The target is an AhpC/TSA family protein from Candidatus Dojkabacteria.

Target sequence: MPLLNTQNQSLGFIAKDFMLSSSLGDFFLLSDFLNKQALLIVFISQSDANSLVFWPYLIDLYEKYSSDLNLIAVNSNDPIKSPSDHIDSLRKFTLENSLKFPYLVDSDQTCALSYNAQYNPENFLFRIKQTRAELFFKGNAVDNIPEPFNSQVHYLRNEIDQLLSGKEPINKKQNITGTRIVWK

Starting minibinder sequence: SLYEEYERAQEENRKEFLAKIAVLKAQYLSGQIPLEVPEKEFREYMQKSAEIEKYYAALEAAQ

Structure prediction before any mutation:
Amino acid sequence: MPLLNTQNQSLGFIAKDFMLSSSLGDFFLLSDFLNKQALLIVFISQSDANSLVFWPYLIDLYEKYSSDLNLIAVNSNDPIKSPSDHIDSLRKFTLENSLKFPYLVDSDQTCALSYNAQYNPENFLFRIKQTRAELFFKGNAVDNIPEPFNSQVHYLRNEIDQLLSGKEPINKKQNITGTRIVWK
Amino acid sequence: SLYEEYERAQEENRKEFLAKIAVLKAQYLSGQIPLEVPEKEFREYMQKSAEIEKYYAALEAAQ
């Protein structure tokens, strides 16, 4: 798809529709998350060190921005190859941490493929315009990946602040450090 | 424009799908039916969305 597919690239990428079950058994559509100024989609697992150290930072980030930003976490790992990513584990984690945002299960990995997600964690920040979510930033959340709270630069928070101020992204860079999604 | 026609077609397909989902969720919440993930309806929606994209891509290539 030459021209229309080009509009889905980094400069004009529009969030792809999905319907995914949550860790708690309900289901969600992309359209459930288009009612605030921003949408943050994070591919993130329960099995790899990069995800595990990032979870507290992500929870803290949502507490700061939740009035203006919807957040969804997505687990796309194959639970046969990665048993810690089985839905029972995701449910336990969700309840134990009283997550205030959905943790969705991408069982057939179609969501990860349609977003061209390759890593856990991987952050996709979208600016909402009416019924559309336009990619605003994609990349690492912080410069100190192993210790996110001890970072000198908080890329994702800085970009959220730009978005909420009605400004353009500081840097739409695609520098990603993470653990590869466990494909089927 | 061709792009505007494409966006309108996709919006109409999306609205139709969301209306179906709203009815199903209301029935789930009221207890009329058990909670079931409407995979068939979503698959049909996504297939129609792909058909719309394919149709307009062909029109664009023919210009």

All structures and binding outcomes described here are computational predictions, and none has been measured.

Under the binder mutations E7→M + L18→W, predicted binding is far worse. In the starting design, E7 forms a salt bridge with target R132 and L18 rests against target S31. The mutant cannot be placed reliably on the target. Losing the charge or accommodating tryptophan could be responsible, but the two effects cannot be separated. The starting design remains the current lead.

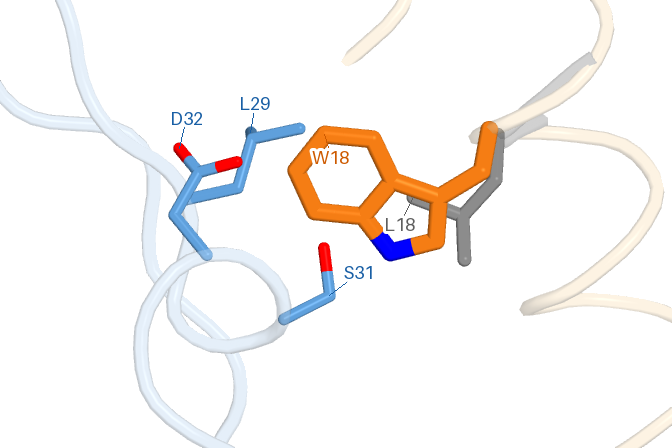
L18→W overlaid on the earlier pose near target L29, S31 and D32, with the old side chain gray, the new one orange and target residues blue. These views use one predicted model apiece and draw its polar contacts as dashes; a bond that most other predictions lack is treated as absent in the text.

For modelled binding, P38→L is beneficial. Leucine touches target M19 and F27, as proline does, although binder V37 loses both partners and I21 loses F27. Proline lacks the backbone NH used in helical hydrogen bonds, so leucine may suit helix 2 better while still covering this hydrophobic patch. This mutant becomes the current lead.

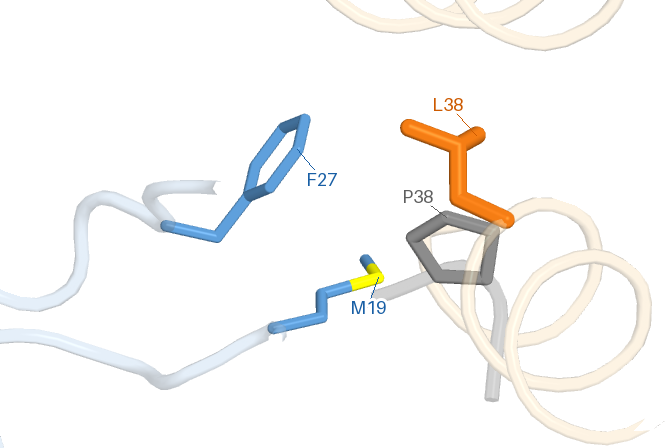
P38→L beside target M19 and F27.

The mutant I21→L roughly matches the current lead in the predictions. Both isomers pack against target L29 from helix 1, which suggests that the position of the side-chain branch matters little here. I21 stays.

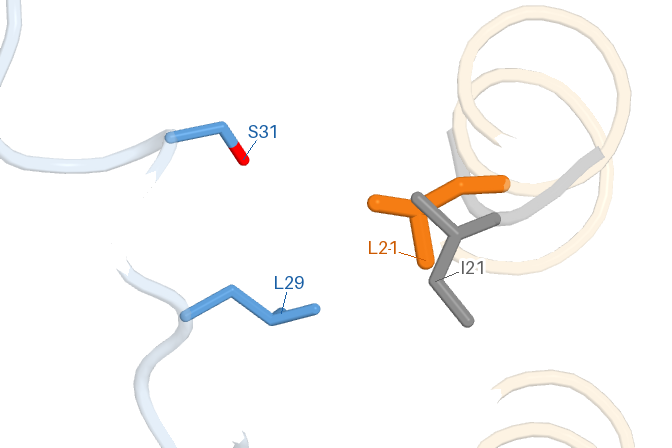
I21→L beside target L29 and S31.

With A26→K + R43→E, little change in affinity is expected. Neither position 26 in helix 1 nor position 43 in helix 2 touches the target consistently, before or after mutation, which probably explains why the new charges are tolerated. Neither is adopted.

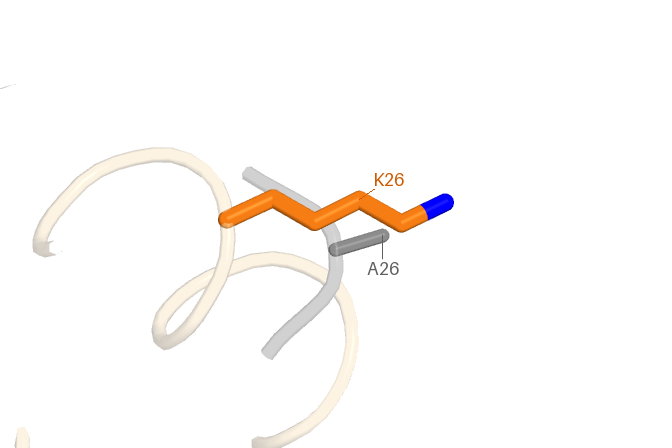
A26→K, with no target residue close enough to be drawn.

Under Y28→N + Y45→F, computed binding is worse. Asparagine gives up the contact between Y28 and target F27, and binder K25 loses its packing there too. F45 still lies against target D17 but lacks the hydroxyl that hydrogen-bonds to it. The cost could arise at either site, and both tyrosines are retained.

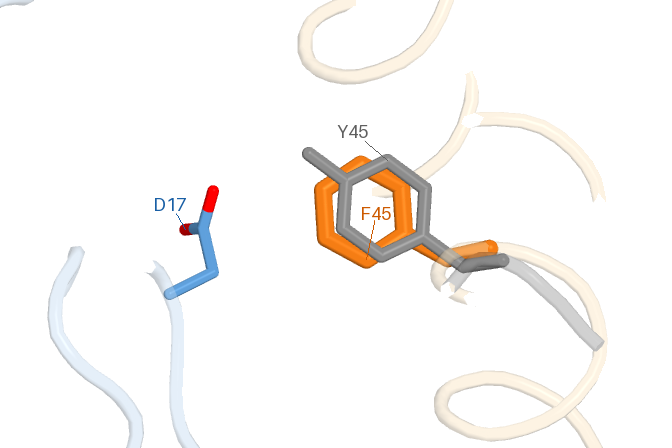
Y45→F beside target D17.

For predicted binding, L2→Y is inconsequential. L2, at the start of helix 1, only grazes target L3, and the larger tyrosine finds no lasting partner. Binder E60 also loses its contact with target L3, apparently at little cost. The current lead is unchanged.

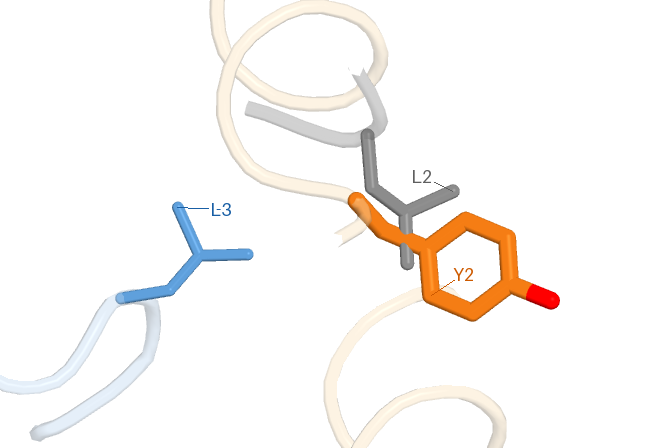
L2→Y beside target L3.

The mutant E11→D is computed to be about level with the current lead. Glutamate in helix 1 just brushes target T131, while aspartate, one methylene shorter, makes no stable contact in this mutant. Little is lost or gained, and the mutation is not carried forward.

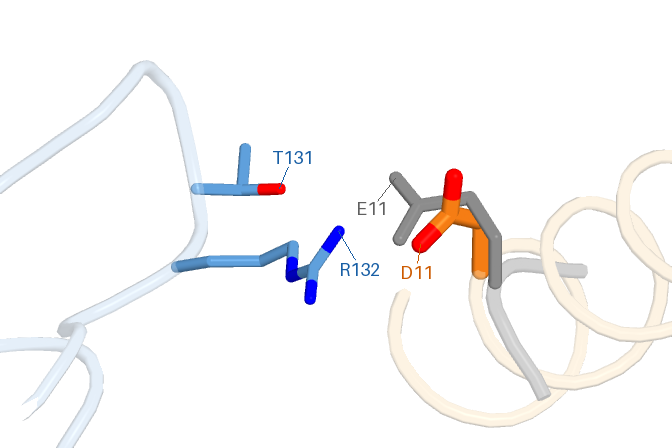
E11→D beside target T131 and R132.

With Y6→R + K25→A, a large loss of affinity is predicted, and no convincing bound arrangement emerges. In the current lead, Y6 covers target L4, while K25 lies along target F27 and pairs its charge with target D32. Arginine would put a charge beside a leucine, and alanine is too short for either of the lysine's roles. Either could explain the loss, and both are discarded.

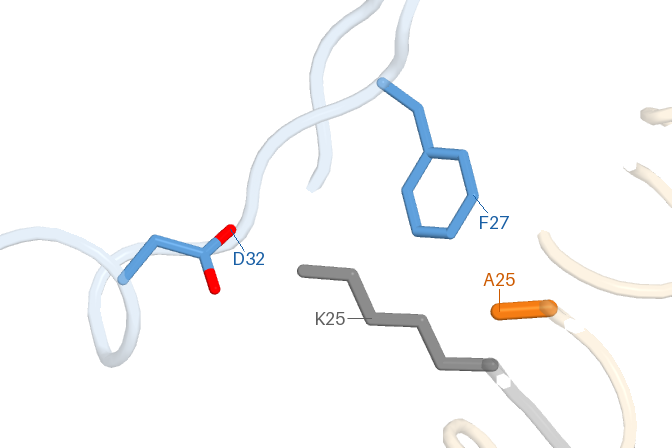
K25→A beside target F27 and D32.

Under R14→K + F42→L, modelled binding is far worse, and the binder's placement becomes uncertain. R14 donates a hydrogen bond to the backbone of target T131, and F42 in helix 2 sits against target D17, F18 and M19. Charge and hydrophobicity are conserved, so the shape of the guanidinium group, the aromatic ring or both may matter. The current lead stands.

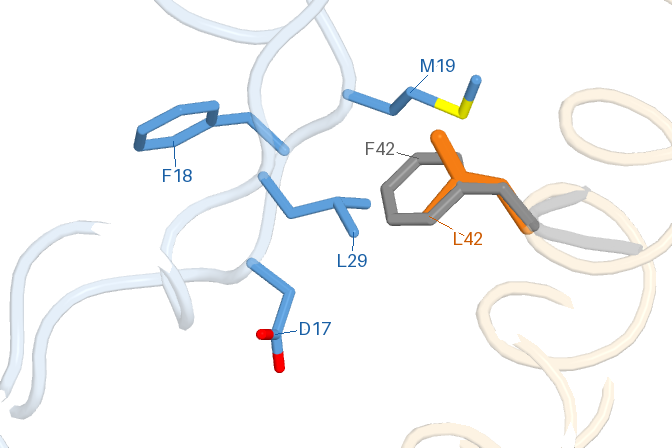
F42→L overlaid on the earlier pose near target D17, F18, M19 and L29.

For computed binding, R14→F is harmful. Phenylalanine rests on target S31 but cannot replace the hydrogen bond to the backbone of target T131. A new hydrogen bond from binder Y3 to target R132 does not make up the difference. This polar site seems to suit arginine better, and R14 stays.

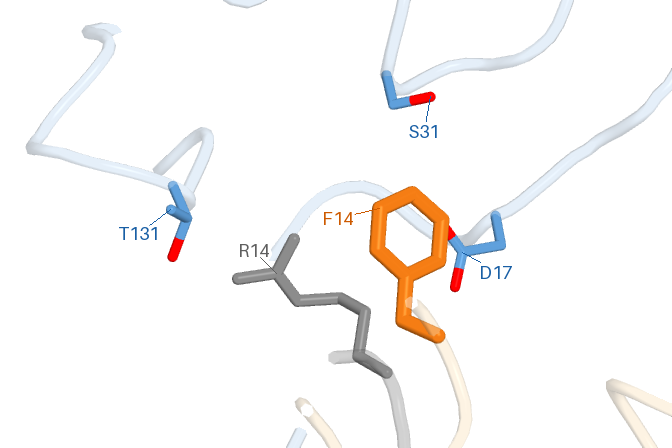
R14→F beside target D17, S31 and T131.

The mutant Q10→D + L35→Y is predicted to outperform the current lead. In helix 2, L35 reaches only target F27, whereas the broader tyrosine spans both M19 and F27. Position 10 has no consistent contact in either design. Fuller coverage of the hydrophobic patch is a plausible explanation, although neither mutation is tested alone. Both are carried forward.

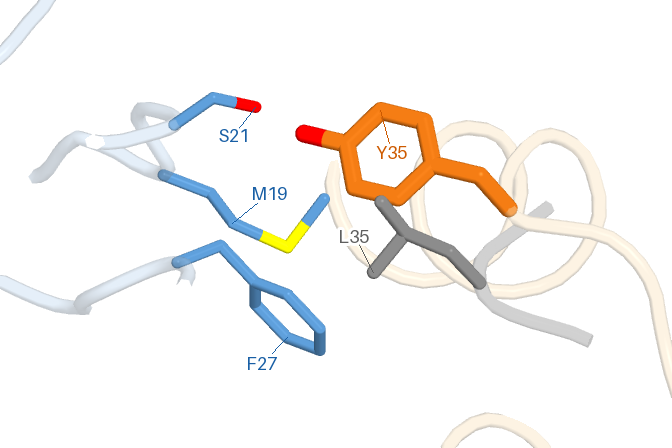
L35→Y beside target M19, S21 and F27.

With I21→K, the prediction is a loss of affinity. Lysine keeps the contact with target L29 and adds a salt bridge to target D32, and binder F42 now touches L29 too. These contacts do not explain the decline. Possibly, partly burying a charge beside a leucine costs more than the salt bridge returns. I21 is retained.

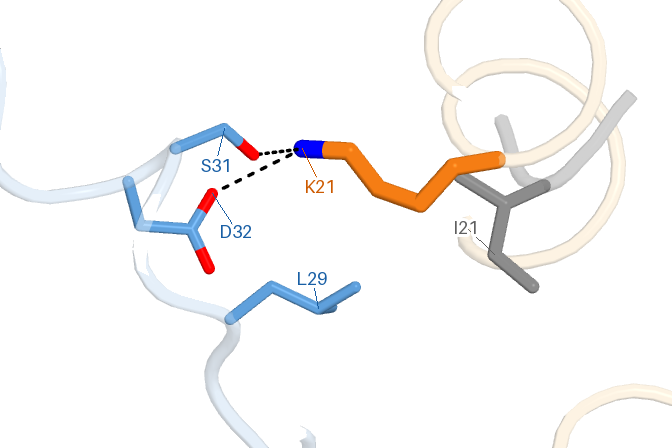
I21→K beside target L29, S31 and D32.

Under A9→V + E11→D, predicted binding is better. Position 9 stays clear of the target, but D11 forms a salt bridge with target R132 where E11 has no stable partner. Binder R14 also gains a salt bridge to target D17, a hydrogen bond to the T131 backbone and packing against R132. Since E11→D alone is neutral in an earlier design, the gain may depend on V9 or on the mutations adopted in between. This mutant becomes the current lead.

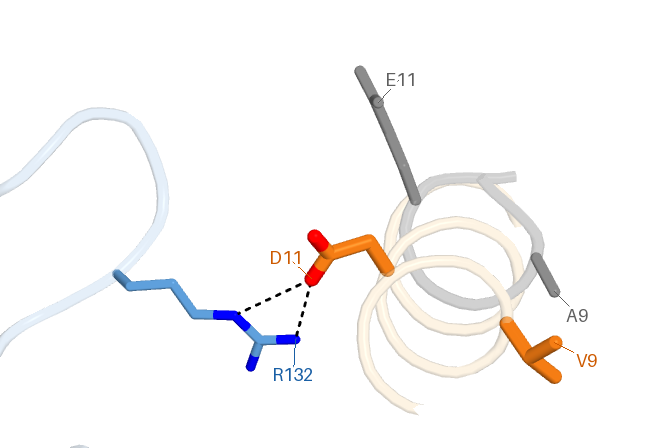
A9→V + E11→D, shown with target R132.

For modelled binding, R14→T is very harmful. Arginine engages target D17, T131 and R132, despite the like charge of R132, whereas the short threonine holds none of them. New contacts from binder E7, D11 and L18 to target R132, T131 and S31, respectively, do not compensate. The site appears to need reach as well as polarity, and R14 is kept.

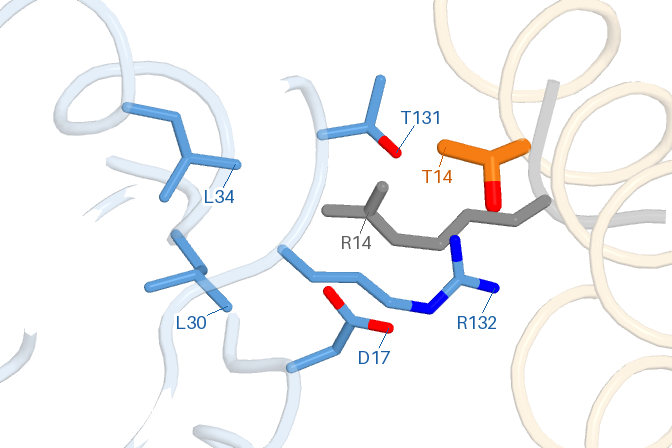
R14→T beside target D17, L30, L34, T131 and R132.

The mutant D10→E + A57→L falls far below the current lead in the predictions. D10 by now forms a salt bridge with target R132. E10 does not, and binder E7 takes over that partner. In helix 2, L57 packs against target L3, where alanine only skims L4. Binder Y6 loses target L4, and R14 loses its hold on target T131 and R132. Either longer side chain may disturb the wider fit, and neither is adopted.

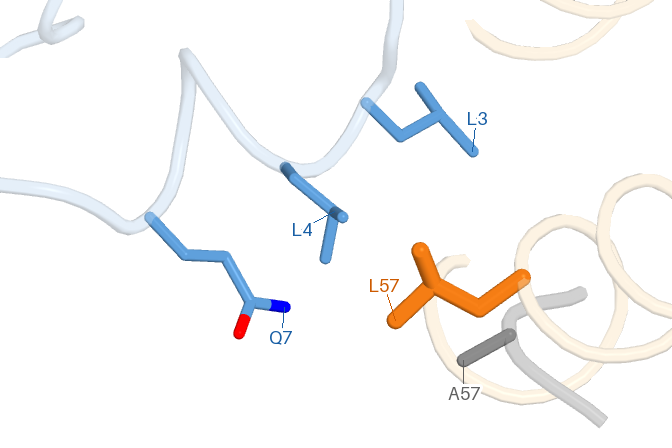
A57→L beside target L3, L4 and Q7.

With K25→R, affinity is expected to stay about the same. Arginine preserves the packing on target F27 and the salt bridge to D32, and adds a hydrogen bond to the F27 backbone. Meanwhile, binder R14 loses its contacts with target T131 and R132, so gains and losses may cancel. K25 stays.

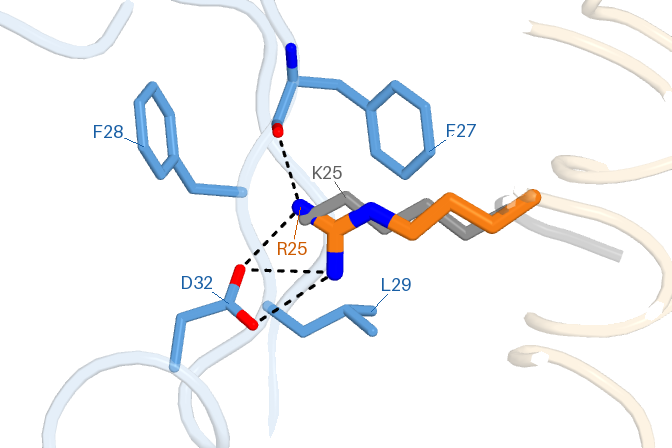
K25→R beside target F27, F28, L29 and D32.

Under F42→P, computed binding is far worse, with no dependable model of the complex. The mutation removes the ring that lies against target D17, F18 and M19. Proline is also likely to distort helix 2, so both packing and fold may suffer. F42 is retained.

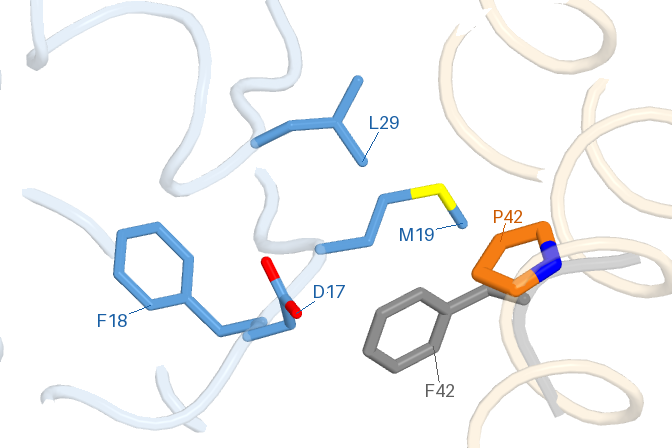
F42→P overlaid on the earlier pose near target D17, F18, M19 and L29.

For predicted binding, L18→Y is beneficial. Leucine makes only glancing contact with target S31. Tyrosine packs against target D17, S31, L34 and T131 and hydrogen-bonds to D17. Binder K15 gains contact with target T131 and K25 bonds to the target F27 backbone, although R14 gives up its salt bridge to D17. A ring tipped with a hydroxyl seems well suited to this partly polar, partly hydrophobic surface, and the mutation is kept.

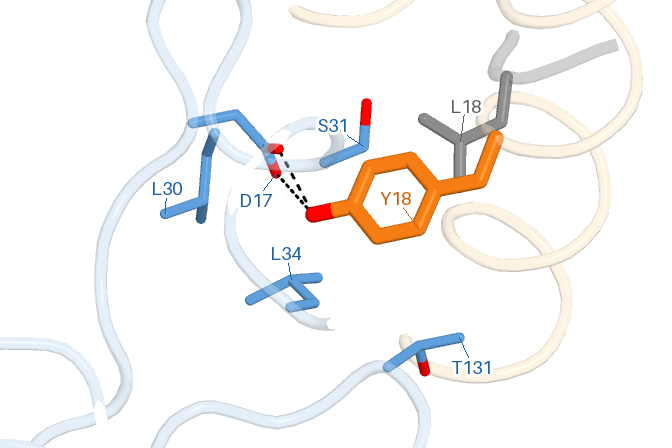
L18→Y beside target D17, L30, S31, L34 and T131.

This mutant is the best design overall, and its predicted binding is far better than that of the starting design. It carries A9→V + Q10→D + E11→D + L18→Y + L35→Y + P38→L.

Final sequence: SLYEEYERVDDENRKEFYAKIAVLKAQYLSGQIPYEVLEKEFREYMQKSAEIEKYYAALEAAQ

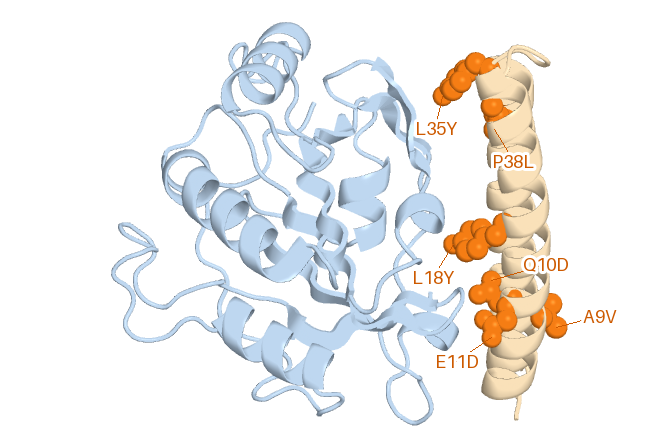
The whole final complex, with the target pale blue, the binder pale orange and the side chains that differ from the start as orange spheres.

Against this target, the predictions favor hydrophobic coverage of target M19, F27 and L29. The binder supplies it with tyrosines at 28 and 35, leucine at 38, phenylalanine at 42, and isoleucine or leucine at 21. A long, positive side chain at binder position 25, either lysine or arginine, links this patch to target D32.

Around target D17, T131 and R132, the predictions favor well-placed polar groups, most clearly arginine at binder position 14 and tyrosine at 18. Aspartates at 10 and 11, the hydroxyl of Y45, and Y6 against target L3 and L4 also belong to the preferred design, although their support comes from paired mutations.

The changes to avoid are a short or purely hydrophobic side chain at binder position 14, lysine at 21 and proline at 42. The mutations tried at the peripheral positions 2, 26 and 43 bring no predicted benefit.